# Side-chain replacements in a minibinder against signal recognition particle 19 kDa protein

The target is the signal recognition particle 19 kDa protein from a Thermoprotei archaeon.

Target sequence: MKGRDYLVIWPVYFDLNRSRSEGRKVAKKYAIPNPSLRDLVEAIKKLGLEHIVEENKYYPKFWWLYKGRVLVKKREPKSKLLKKIGEILRSSYELSGKRK

Starting binder sequence: GGREEISEEEAEEAFRASQGAKSPREAARILASFGYSERALAKAFPEFFPPNEEVDDYDEQIREAMRLIREEMERLAQ

In silico complex, binder last:
Amino acid sequence: MKGRDYLVIWPVYFDLNRSRSEGRKVAKKYAIPNPSLRDLVEAIKKLGLEHIVEENKYYPKFWWLYKGRVLVKKREPKSKLLKKIGEILRSSYELSGKRK
Amino acid sequence: GGREEISEEEAEEAFRASQGAKSPREAARILASFGYSERALAKAFPEFFPPNEEVDDYDEQIREAMRLIREEMERLAQ
Repeated sequence: MKGRDYLVIWPVYFDLNRSRSEGRKVAKKYAIPNPSLRDLVEAIKKLGLEHIVEENKYYPKFWWLYKGRVLVKKREPKSKLLKKIGEILRSSYELSGKRK
Repeated sequence: GGREEISEEEAEEAFRASQGAKSPREAARILASFGYSERALAKAFPEFFPPNEEVDDYDEQIREAMRLIREEMERLAQ
């Protein structure tokens, strides 16, 4: 059961190449190109957050494009959590050279 | 009919091919074009074929994928 104790986080929430209506949930300064499930999980681990990775869930609006999601234990409002995740994704992207 | 077995590598190939689609119906058509049976596809992509008893919004939202895949398989089988 997807409990009320967990927030559902999809990689598309942080996709620089998607509009908000297509699923992006953060401002572009908190987004990266083509965020992967691995990128998302690594960011969540850096925050020290309790989480469950569901590798075989598909983003319903674009089920053929985005595989995987993370359930994060709710300890703060989702919008605040998303900004923290996005800051880490952005920092990691800029440092890793993945922008190519 | 259709192919009753699908390897992990074959499932990845089919999914990757569908990623070229510009719409959910085109994605379903691409998946159907590989010729696998619904049973094989459900084994490879169980989340596209949710259980009859739905317990959350995810199952309802993903049923559209299942419906489209079934429709395209029927079209190809004539």

Every structure and change in binding described here is predicted, not measured.

## p.Tyr58Ser + p.Gln61Ala + p.Ala65Glu

One would expect the p.Tyr58Ser + p.Gln61Ala + p.Ala65Glu variant to bind far more weakly than the starting design, which remains the baseline.

All three positions lie in binder helix 4. Binder Tyr58 rests against target Trp10, Lys57 and Pro60 and hydrogen-bonds to the backbone of the target's own Tyr58. Binder Gln61 touches target Pro60, and binder Ala65 meets target Trp63. The variant cannot be placed reliably. Losing an aromatic ring or putting a charge beside tryptophan could be responsible.

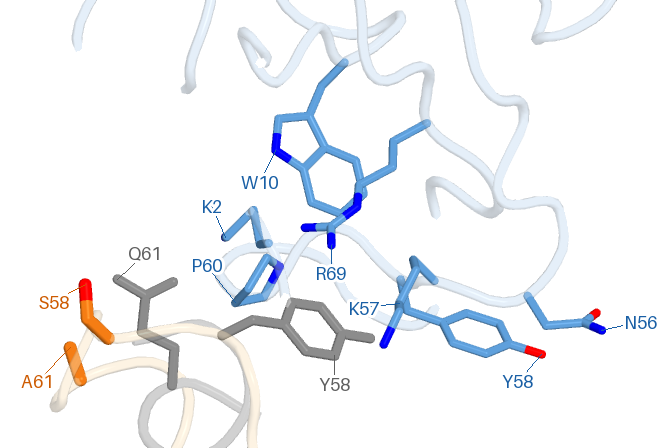
Replacements p.Tyr58Ser + p.Gln61Ala are laid onto the earlier pose, with old side chains gray, new ones orange, and target residues including Trp10, Tyr58 and Pro60 blue. Here and below, any dashes link polar atoms that lie close in one sampled model; the text follows the consensus of the predictions, so the two can differ.

## p.Glu47Lys + p.Phe49Met + p.Gln61Asn

Variant p.Glu47Lys + p.Phe49Met + p.Gln61Asn behaves in the prediction as a greatly improved binder and becomes the baseline.

In helix 3, binder residue 47 trades a salt bridge with target Lys57 for a backbone hydrogen bond. In the following loop, binder Phe49 has no stable contact, whereas flexible methionine reaches target Tyr58, Pro60 and Trp63. Binder Asn61 keeps target Pro60 and adds Lys61. Covering the hydrophobic patch plausibly helps, but the whole pose shifts, and no single replacement can be credited.

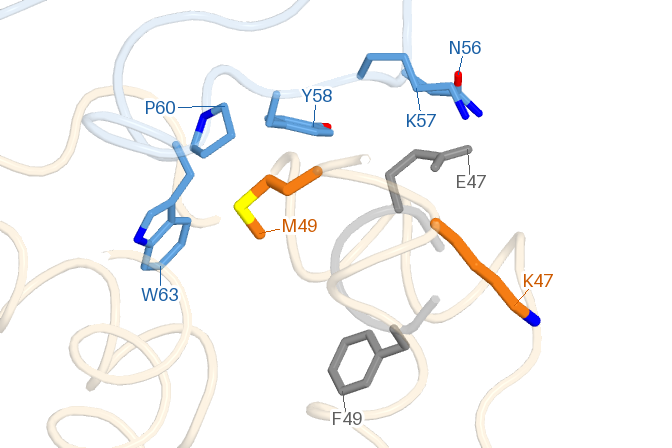
Replacements p.Glu47Lys + p.Phe49Met appear beside target Lys57, Tyr58, Pro60 and Trp63.

## p.Glu12Lys + p.Lys47Ile

When binding is assessed for p.Glu12Lys + p.Lys47Ile, the variant is predicted to bind less strongly than the baseline and is set aside.

In helix 1, binder Glu12 hydrogen-bonds to target Tyr58, while lysine lies against target Asn56 instead. Binder Ile47 preserves the backbone bond to target Lys57. A positive charge at position 12 may suit this lysine-rich surface poorly, though the isoleucine could also be at fault.

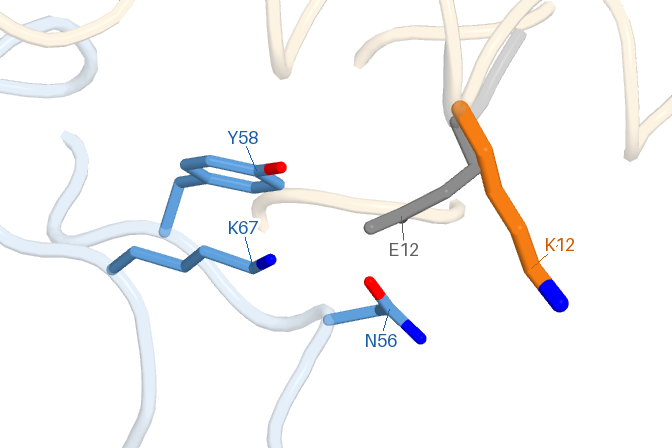
Replacement p.Glu12Lys is shown with target Asn56, Tyr58 and Lys67.

## p.Gln19Arg + p.Lys47Ser

The binder is modified through p.Gln19Arg + p.Lys47Ser, and its computed affinity falls sharply. The baseline stands.

From a loop, binder Gln19 contacts target Tyr58, Trp64 and Lys67 and hydrogen-bonds to the backbone of target Trp63. No dependable pose emerges for the variant. Arginine may be too long here, or repelled by target Lys67. Serine could in principle keep the backbone bond from binder position 47, but its effect is not isolated.

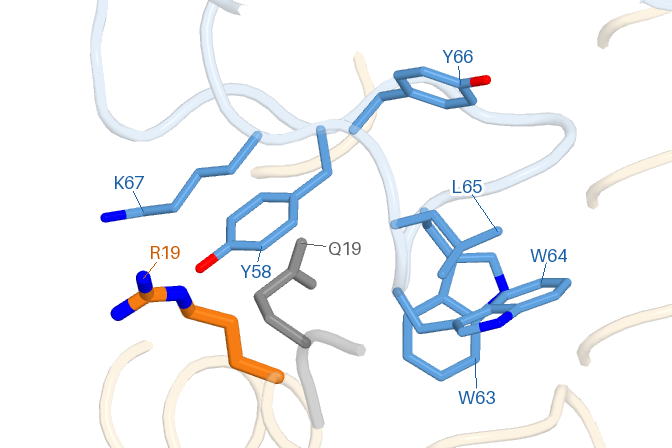
Target Tyr58, Trp63, Trp64 and Lys67 are drawn around p.Gln19Arg.

## p.Gln19Ile

The model suggests that p.Gln19Ile leaves affinity far lower than before, so glutamine stays.

This time the loss belongs to one position. The variant's placement is uncertain, but branched, nonpolar isoleucine cannot reproduce the amide's hydrogen bond to the backbone of target Trp63, which is a likely cause.

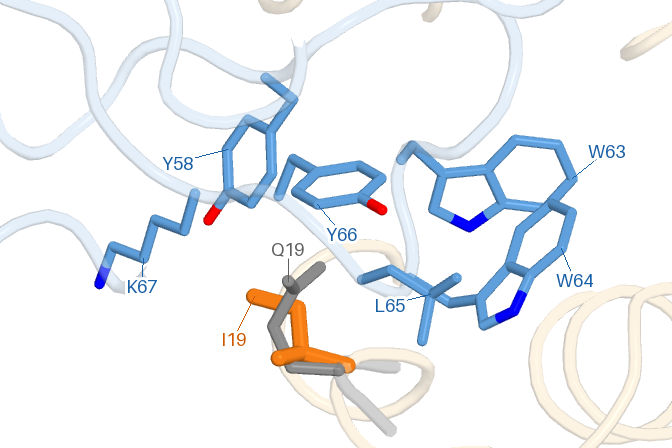
Replacement p.Gln19Ile appears with target Tyr58, Trp63, Trp64 and Lys67.

## p.Glu12Ala + p.Phe48Leu

Our model estimates that p.Glu12Ala + p.Phe48Leu leaves binding about the same, and the baseline is kept.

Binder Ala12 gives up the hydrogen bond to target Tyr58 and touches target Asn56. In helix 3, binder Leu48 does what phenylalanine does, contacting both residues and bonding backbone to backbone with target Tyr58, so a ring seems unnecessary. Binder Arg16 gains contacts with target Asn56 and Lys67, perhaps offsetting any loss.

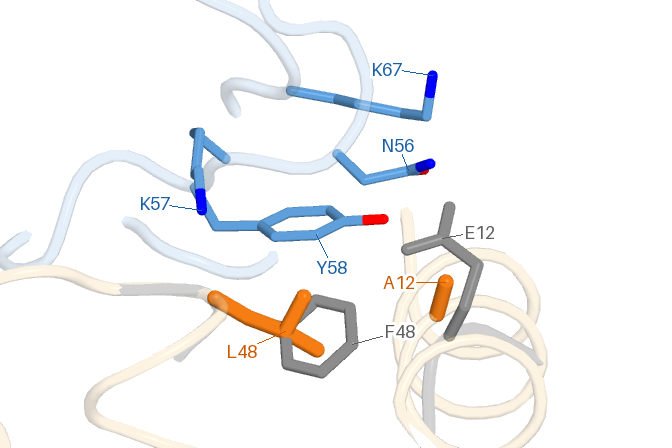
Replacements p.Glu12Ala + p.Phe48Leu are shown near target Asn56, Tyr58 and Lys67.

## p.Ser18Trp + p.Asn61Trp

One would expect the p.Ser18Trp + p.Asn61Trp variant to bind much more weakly than the baseline, and it is dropped.

Binder Ser18, in helix 1, sits against target Trp63, while binder Asn61 meets target Pro60 and Lys61. With two tryptophans, no trustworthy complex is predicted. Crowding at either site is a reasonable guess, since smaller side chains already reach the target.

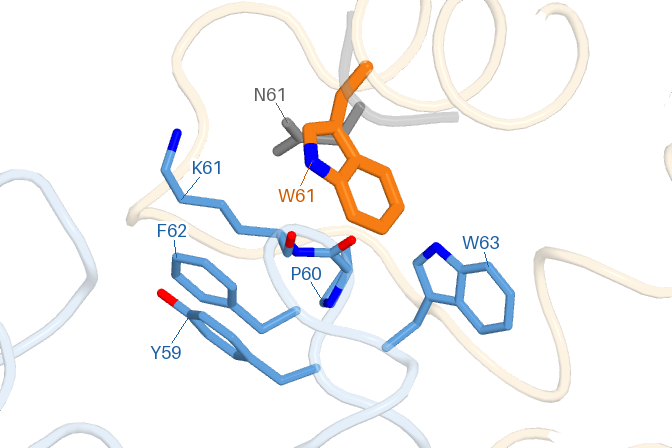
Replacement p.Asn61Trp is laid onto the earlier pose beside target Pro60, Lys61 and Trp63.

## p.Glu12Gln + p.Phe48Met

Variant p.Glu12Gln + p.Phe48Met behaves as an improved binder in the model and is the new baseline.

Binder Gln12 lies against target Asn56 in place of the glutamate's bond to target Tyr58. Binder Met48 retains the packing and backbone pairing with target Tyr58 but leaves Asn56. Elsewhere, binder Asn52 reaches target Val8, and binder Ser18 parts from target Trp63. These small exchanges do not clearly explain the gain.

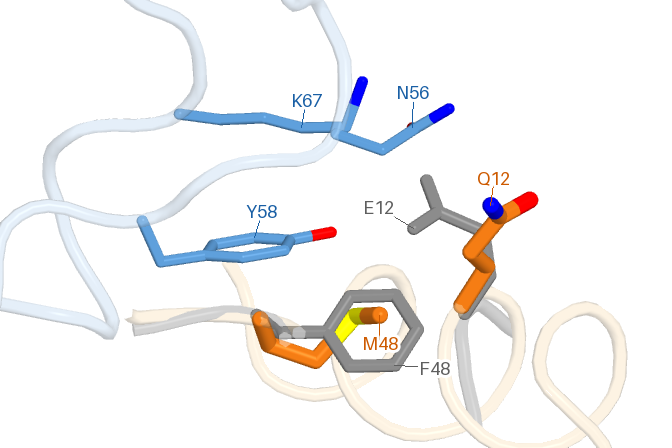
Target Asn56, Tyr58 and Lys67 accompany p.Glu12Gln + p.Phe48Met.

## p.Phe15Leu + p.Asn52Asp

Assessed for binding, the p.Phe15Leu + p.Asn52Asp variant is predicted to hold the target more strongly than the baseline, which it replaces.

In helix 1, binder Leu15 touches target Tyr58 and Trp63, as phenylalanine does. Binder loop residue 52 moves from target Val8 to Trp10 and hydrogen-bonds to target Tyr13. Binder Gln12 also gains hydrogen bonds to target Tyr58 and the Asn56 backbone. The smaller leucine may let helix 1 settle, or the aspartate's contacts may matter more.

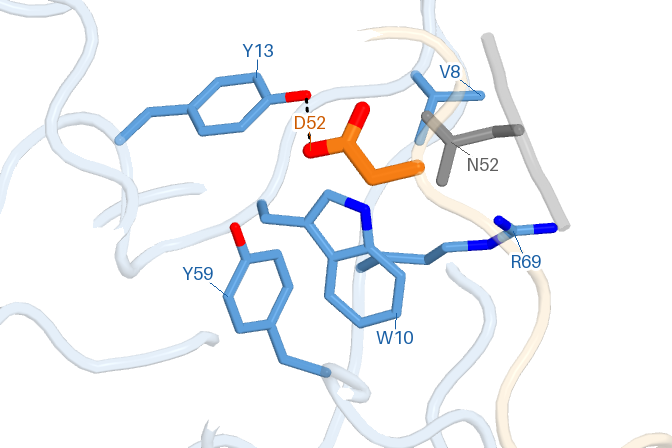
Replacement p.Asn52Asp is drawn with target Val8, Trp10, Tyr13 and Arg69.

## p.Gln19Ile on the updated baseline

It is through p.Gln19Ile that the binder is modified, and its predicted affinity falls. Glutamine is retained.

In this background the variant has a pose to examine. Isoleucine still touches target Tyr58, Trp64 and Lys67 but lacks the bond to the Trp63 backbone, suggesting that packing alone is a poor substitute. The contact of binder Arg16 with target Lys67 also disappears, as does the salt bridge from binder Asp57 to target Lys61.

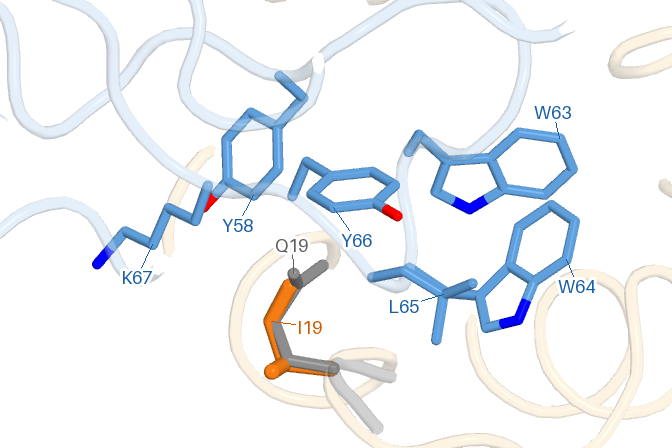
Replacement p.Gln19Ile is seen among target Tyr58, Trp63, Trp64 and Lys67.

## p.Leu15Phe + p.Glu64Ala

The model suggests that p.Leu15Phe + p.Glu64Ala leaves affinity lower than before, so neither is kept.

Binder position 64, in helix 4, makes no lasting target contact in either form. Restored binder Phe15 meets target Tyr58 and Trp63, but binder Gln12 loses its hydrogen bonds to target Asn56 and Tyr58. The larger ring may disturb its neighbour, although an indirect effect of the alanine remains possible.

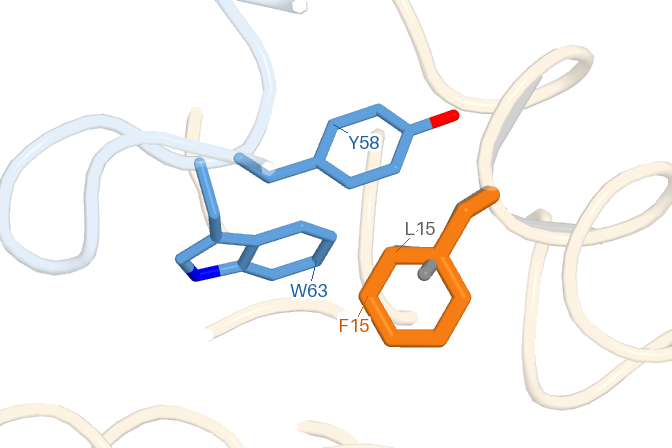
Replacement p.Leu15Phe appears beside target Tyr58 and Trp63.

## p.Ala27Val + p.Phe45Tyr + p.Asn61His

Our model estimates that p.Ala27Val + p.Phe45Tyr + p.Asn61His greatly diminishes binding, and the baseline is unchanged.

Binder Ala27, in helix 2, nestles against target Trp63 and Trp64. Binder Phe45, in helix 3, has no consistent target partner, and binder Asn61 borders target Pro60 and Lys61. Each replacement adds bulk, and the variant cannot be positioned with confidence. Valine may crowd the tryptophans, but the other two remain suspects.

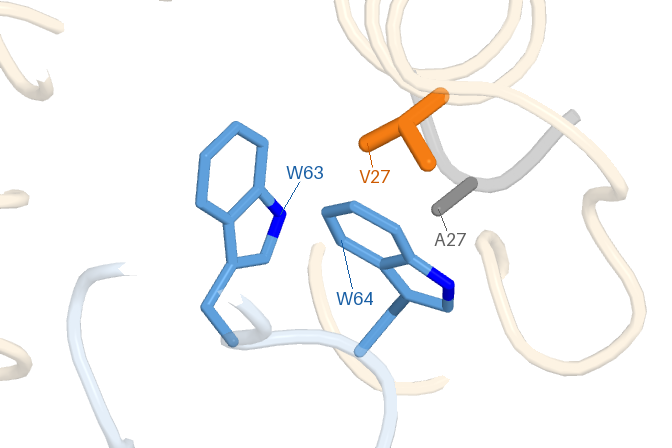
Target Trp63 and Trp64 are shown with p.Ala27Val.

## p.Met48Arg

One would expect the p.Met48Arg variant to bind far more weakly than the baseline, so methionine stays.

Binder Met48 lies against target Tyr58 and pairs with its backbone, whereas arginine yields no reliable arrangement. Phenylalanine, leucine and methionine all support that pairing, which suggests that the site needs a hydrophobic side chain and accommodates a charged one poorly.

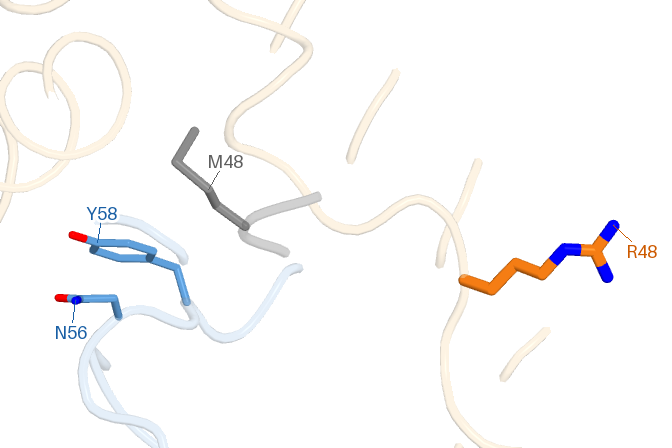
Replacement p.Met48Arg is laid onto the earlier pose next to target Asn56 and Tyr58.

## p.Pro50Trp

Variant p.Pro50Trp behaves as a compromised binder in the prediction and is not carried forward.

Binder loop residue Pro50 fits against target Trp10, Lys57 and Arg69. Tryptophan exchanges that packing for a backbone hydrogen bond to target Arg69, and binder Asp57 loses its salt bridge to target Lys61. Proline's compact ring probably both fits the surface and steadies the loop.

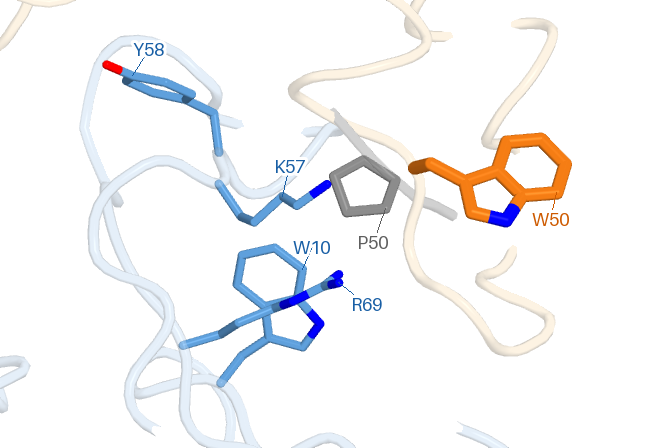
Replacement p.Pro50Trp is shown with target Trp10, Lys57 and Arg69.

## p.Leu15Phe + p.Gln19Ile

When binding is computed for p.Leu15Phe + p.Gln19Ile, the variant binds less strongly than the baseline and is discarded.

Both positions keep their packing partners, but the bond from binder residue 19 to the target Trp63 backbone is again missing, a likely cost. Binder Arg16 also sits near the like charge of target Lys67. Binder Gln12 keeps its bonds here, so phenylalanine at 15 does not always disrupt them.

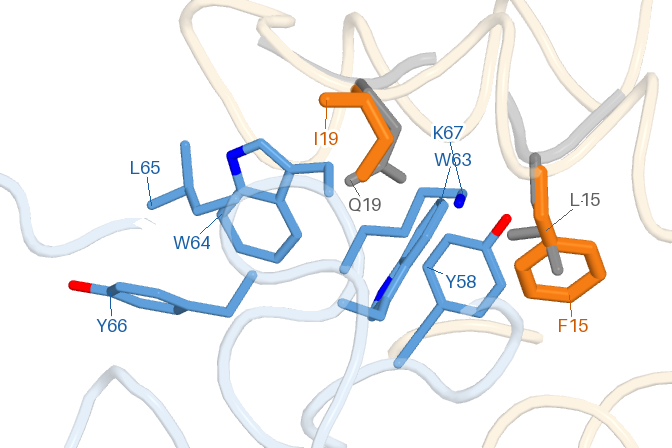
Replacements p.Leu15Phe + p.Gln19Ile appear with target Tyr58, Trp63, Trp64 and Lys67.

## p.Ala65Met

The binder is modified through p.Ala65Met, and its modelled affinity rises. This variant becomes the baseline.

Both alanine and methionine touch target Trp63, but the longer, flexible side chain plausibly covers more of the indole ring. The gain comes even though binder Lys47 loses its backbone bond to target Lys57.

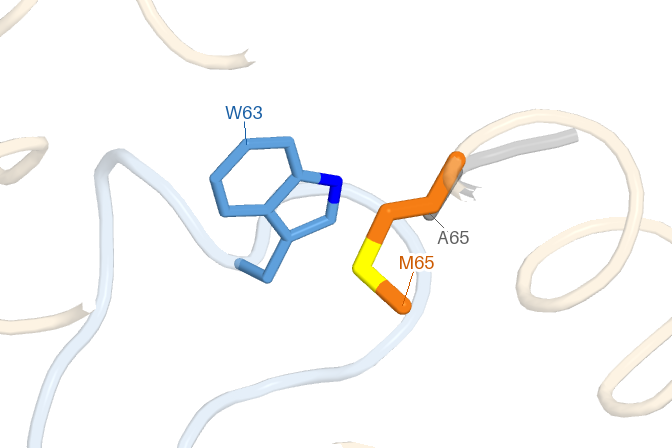
Replacement p.Ala65Met is drawn beside target Trp63.

## p.Lys47Arg

The model suggests that p.Lys47Arg leaves affinity about where it was, and lysine is kept.

Either side chain only grazes target Lys57. Exchanging one positive residue for another at the edge of the interface presumably changes little that the target encounters.

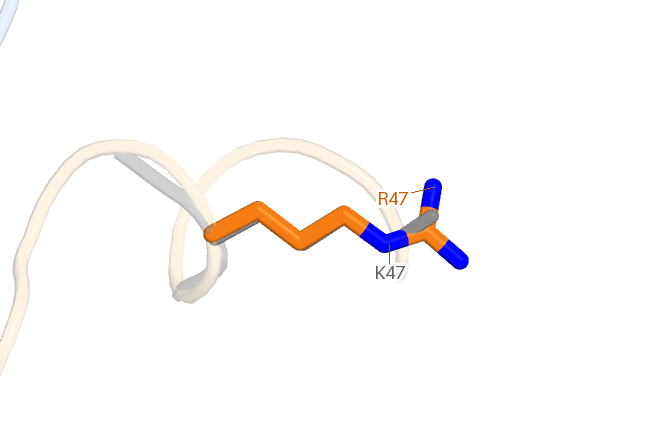
Replacement p.Lys47Arg is shown with no target residue close enough to draw.

## p.Glu54Arg

Our model estimates that p.Glu54Arg does not appreciably change binding, so the baseline stands.

Binder loop residue Glu54 forms a salt bridge with target Lys78. Arginine instead hydrogen-bonds to the backbone of target Arg20, near the like charge of target Lys25, while binder Glu53 gains a salt bridge with that lysine. The loop appears to swap one set of polar contacts for a comparable one.

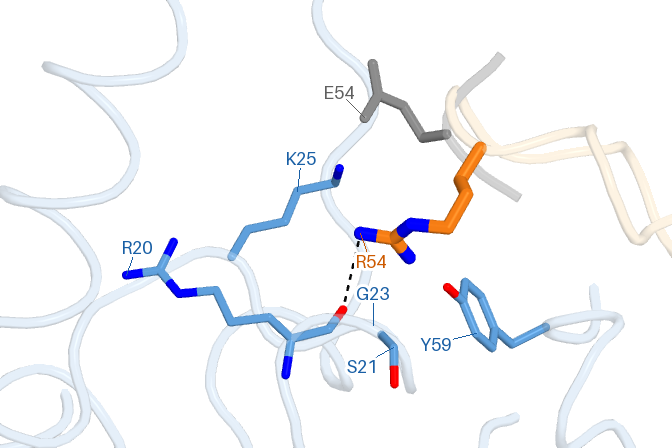
Replacement p.Glu54Arg is shown near target Arg20 and Lys25, with the old binder laid onto the new pose.

## The resulting design

The best design overall is the p.Ala65Met variant, predicted to bind far better than the start, with a confidently modelled interface. In full, it carries p.Glu12Gln + p.Phe15Leu + p.Glu47Lys + p.Phe48Met + p.Phe49Met + p.Asn52Asp + p.Gln61Asn + p.Ala65Met.

Final binder sequence: GGREEISEEEAQEALRASQGAKSPREAARILASFGYSERALAKAFPKMMPPDEEVDDYDENIREMMRLIREEMERLAQ

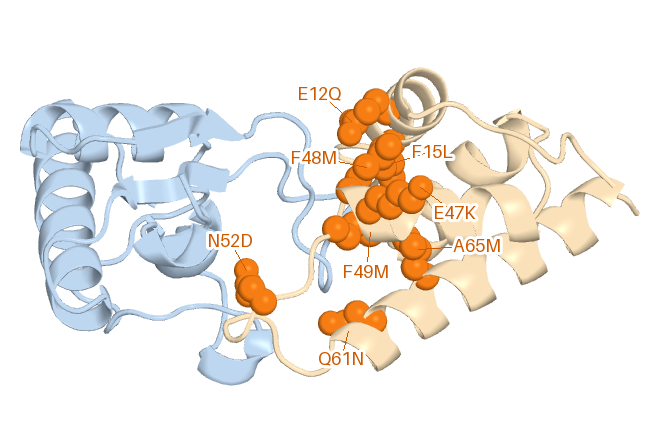
The whole complex shows the target in pale blue and the binder in pale orange, with side chains that differ from the start as orange spheres.

## What this target wants from a binder

The predictions favor hydrophobic cover for the target loop bearing Tyr58, Pro60, Trp63 and Trp64. Binder Leu15, Met48 and Met49 gather around target Tyr58. Binder Ala27, Leu31, Met49 and Met65 cover target Trp63, binder Pro24 and Ala27 meet target Trp64, and binder Tyr58 and Asn61 rest on target Pro60. Leucine and methionine seem well suited to these rings, although only binder Met65 shows its benefit in isolation.

Around this core, the predictions favor glutamine at binder position 19, bonding to the target backbone, and proline at 50. Binder Gln12 adds hydrogen bonds to target Asn56 and Tyr58. The role of binder Asp52 is less certain, because its contacts do not persist in the final model. Binder position 47 accepts lysine or arginine, and 54 tolerates a charge reversal.

The replacements to avoid on the binder are isoleucine at 19, arginine at 48 and tryptophan at 50. With less certainty, because they come in combinations, the predictions also disfavor positive charge at 12 or 19, a return to phenylalanine at 15, added bulk at 18, 27 or 61, loss of the ring at 58, and negative charge at 65.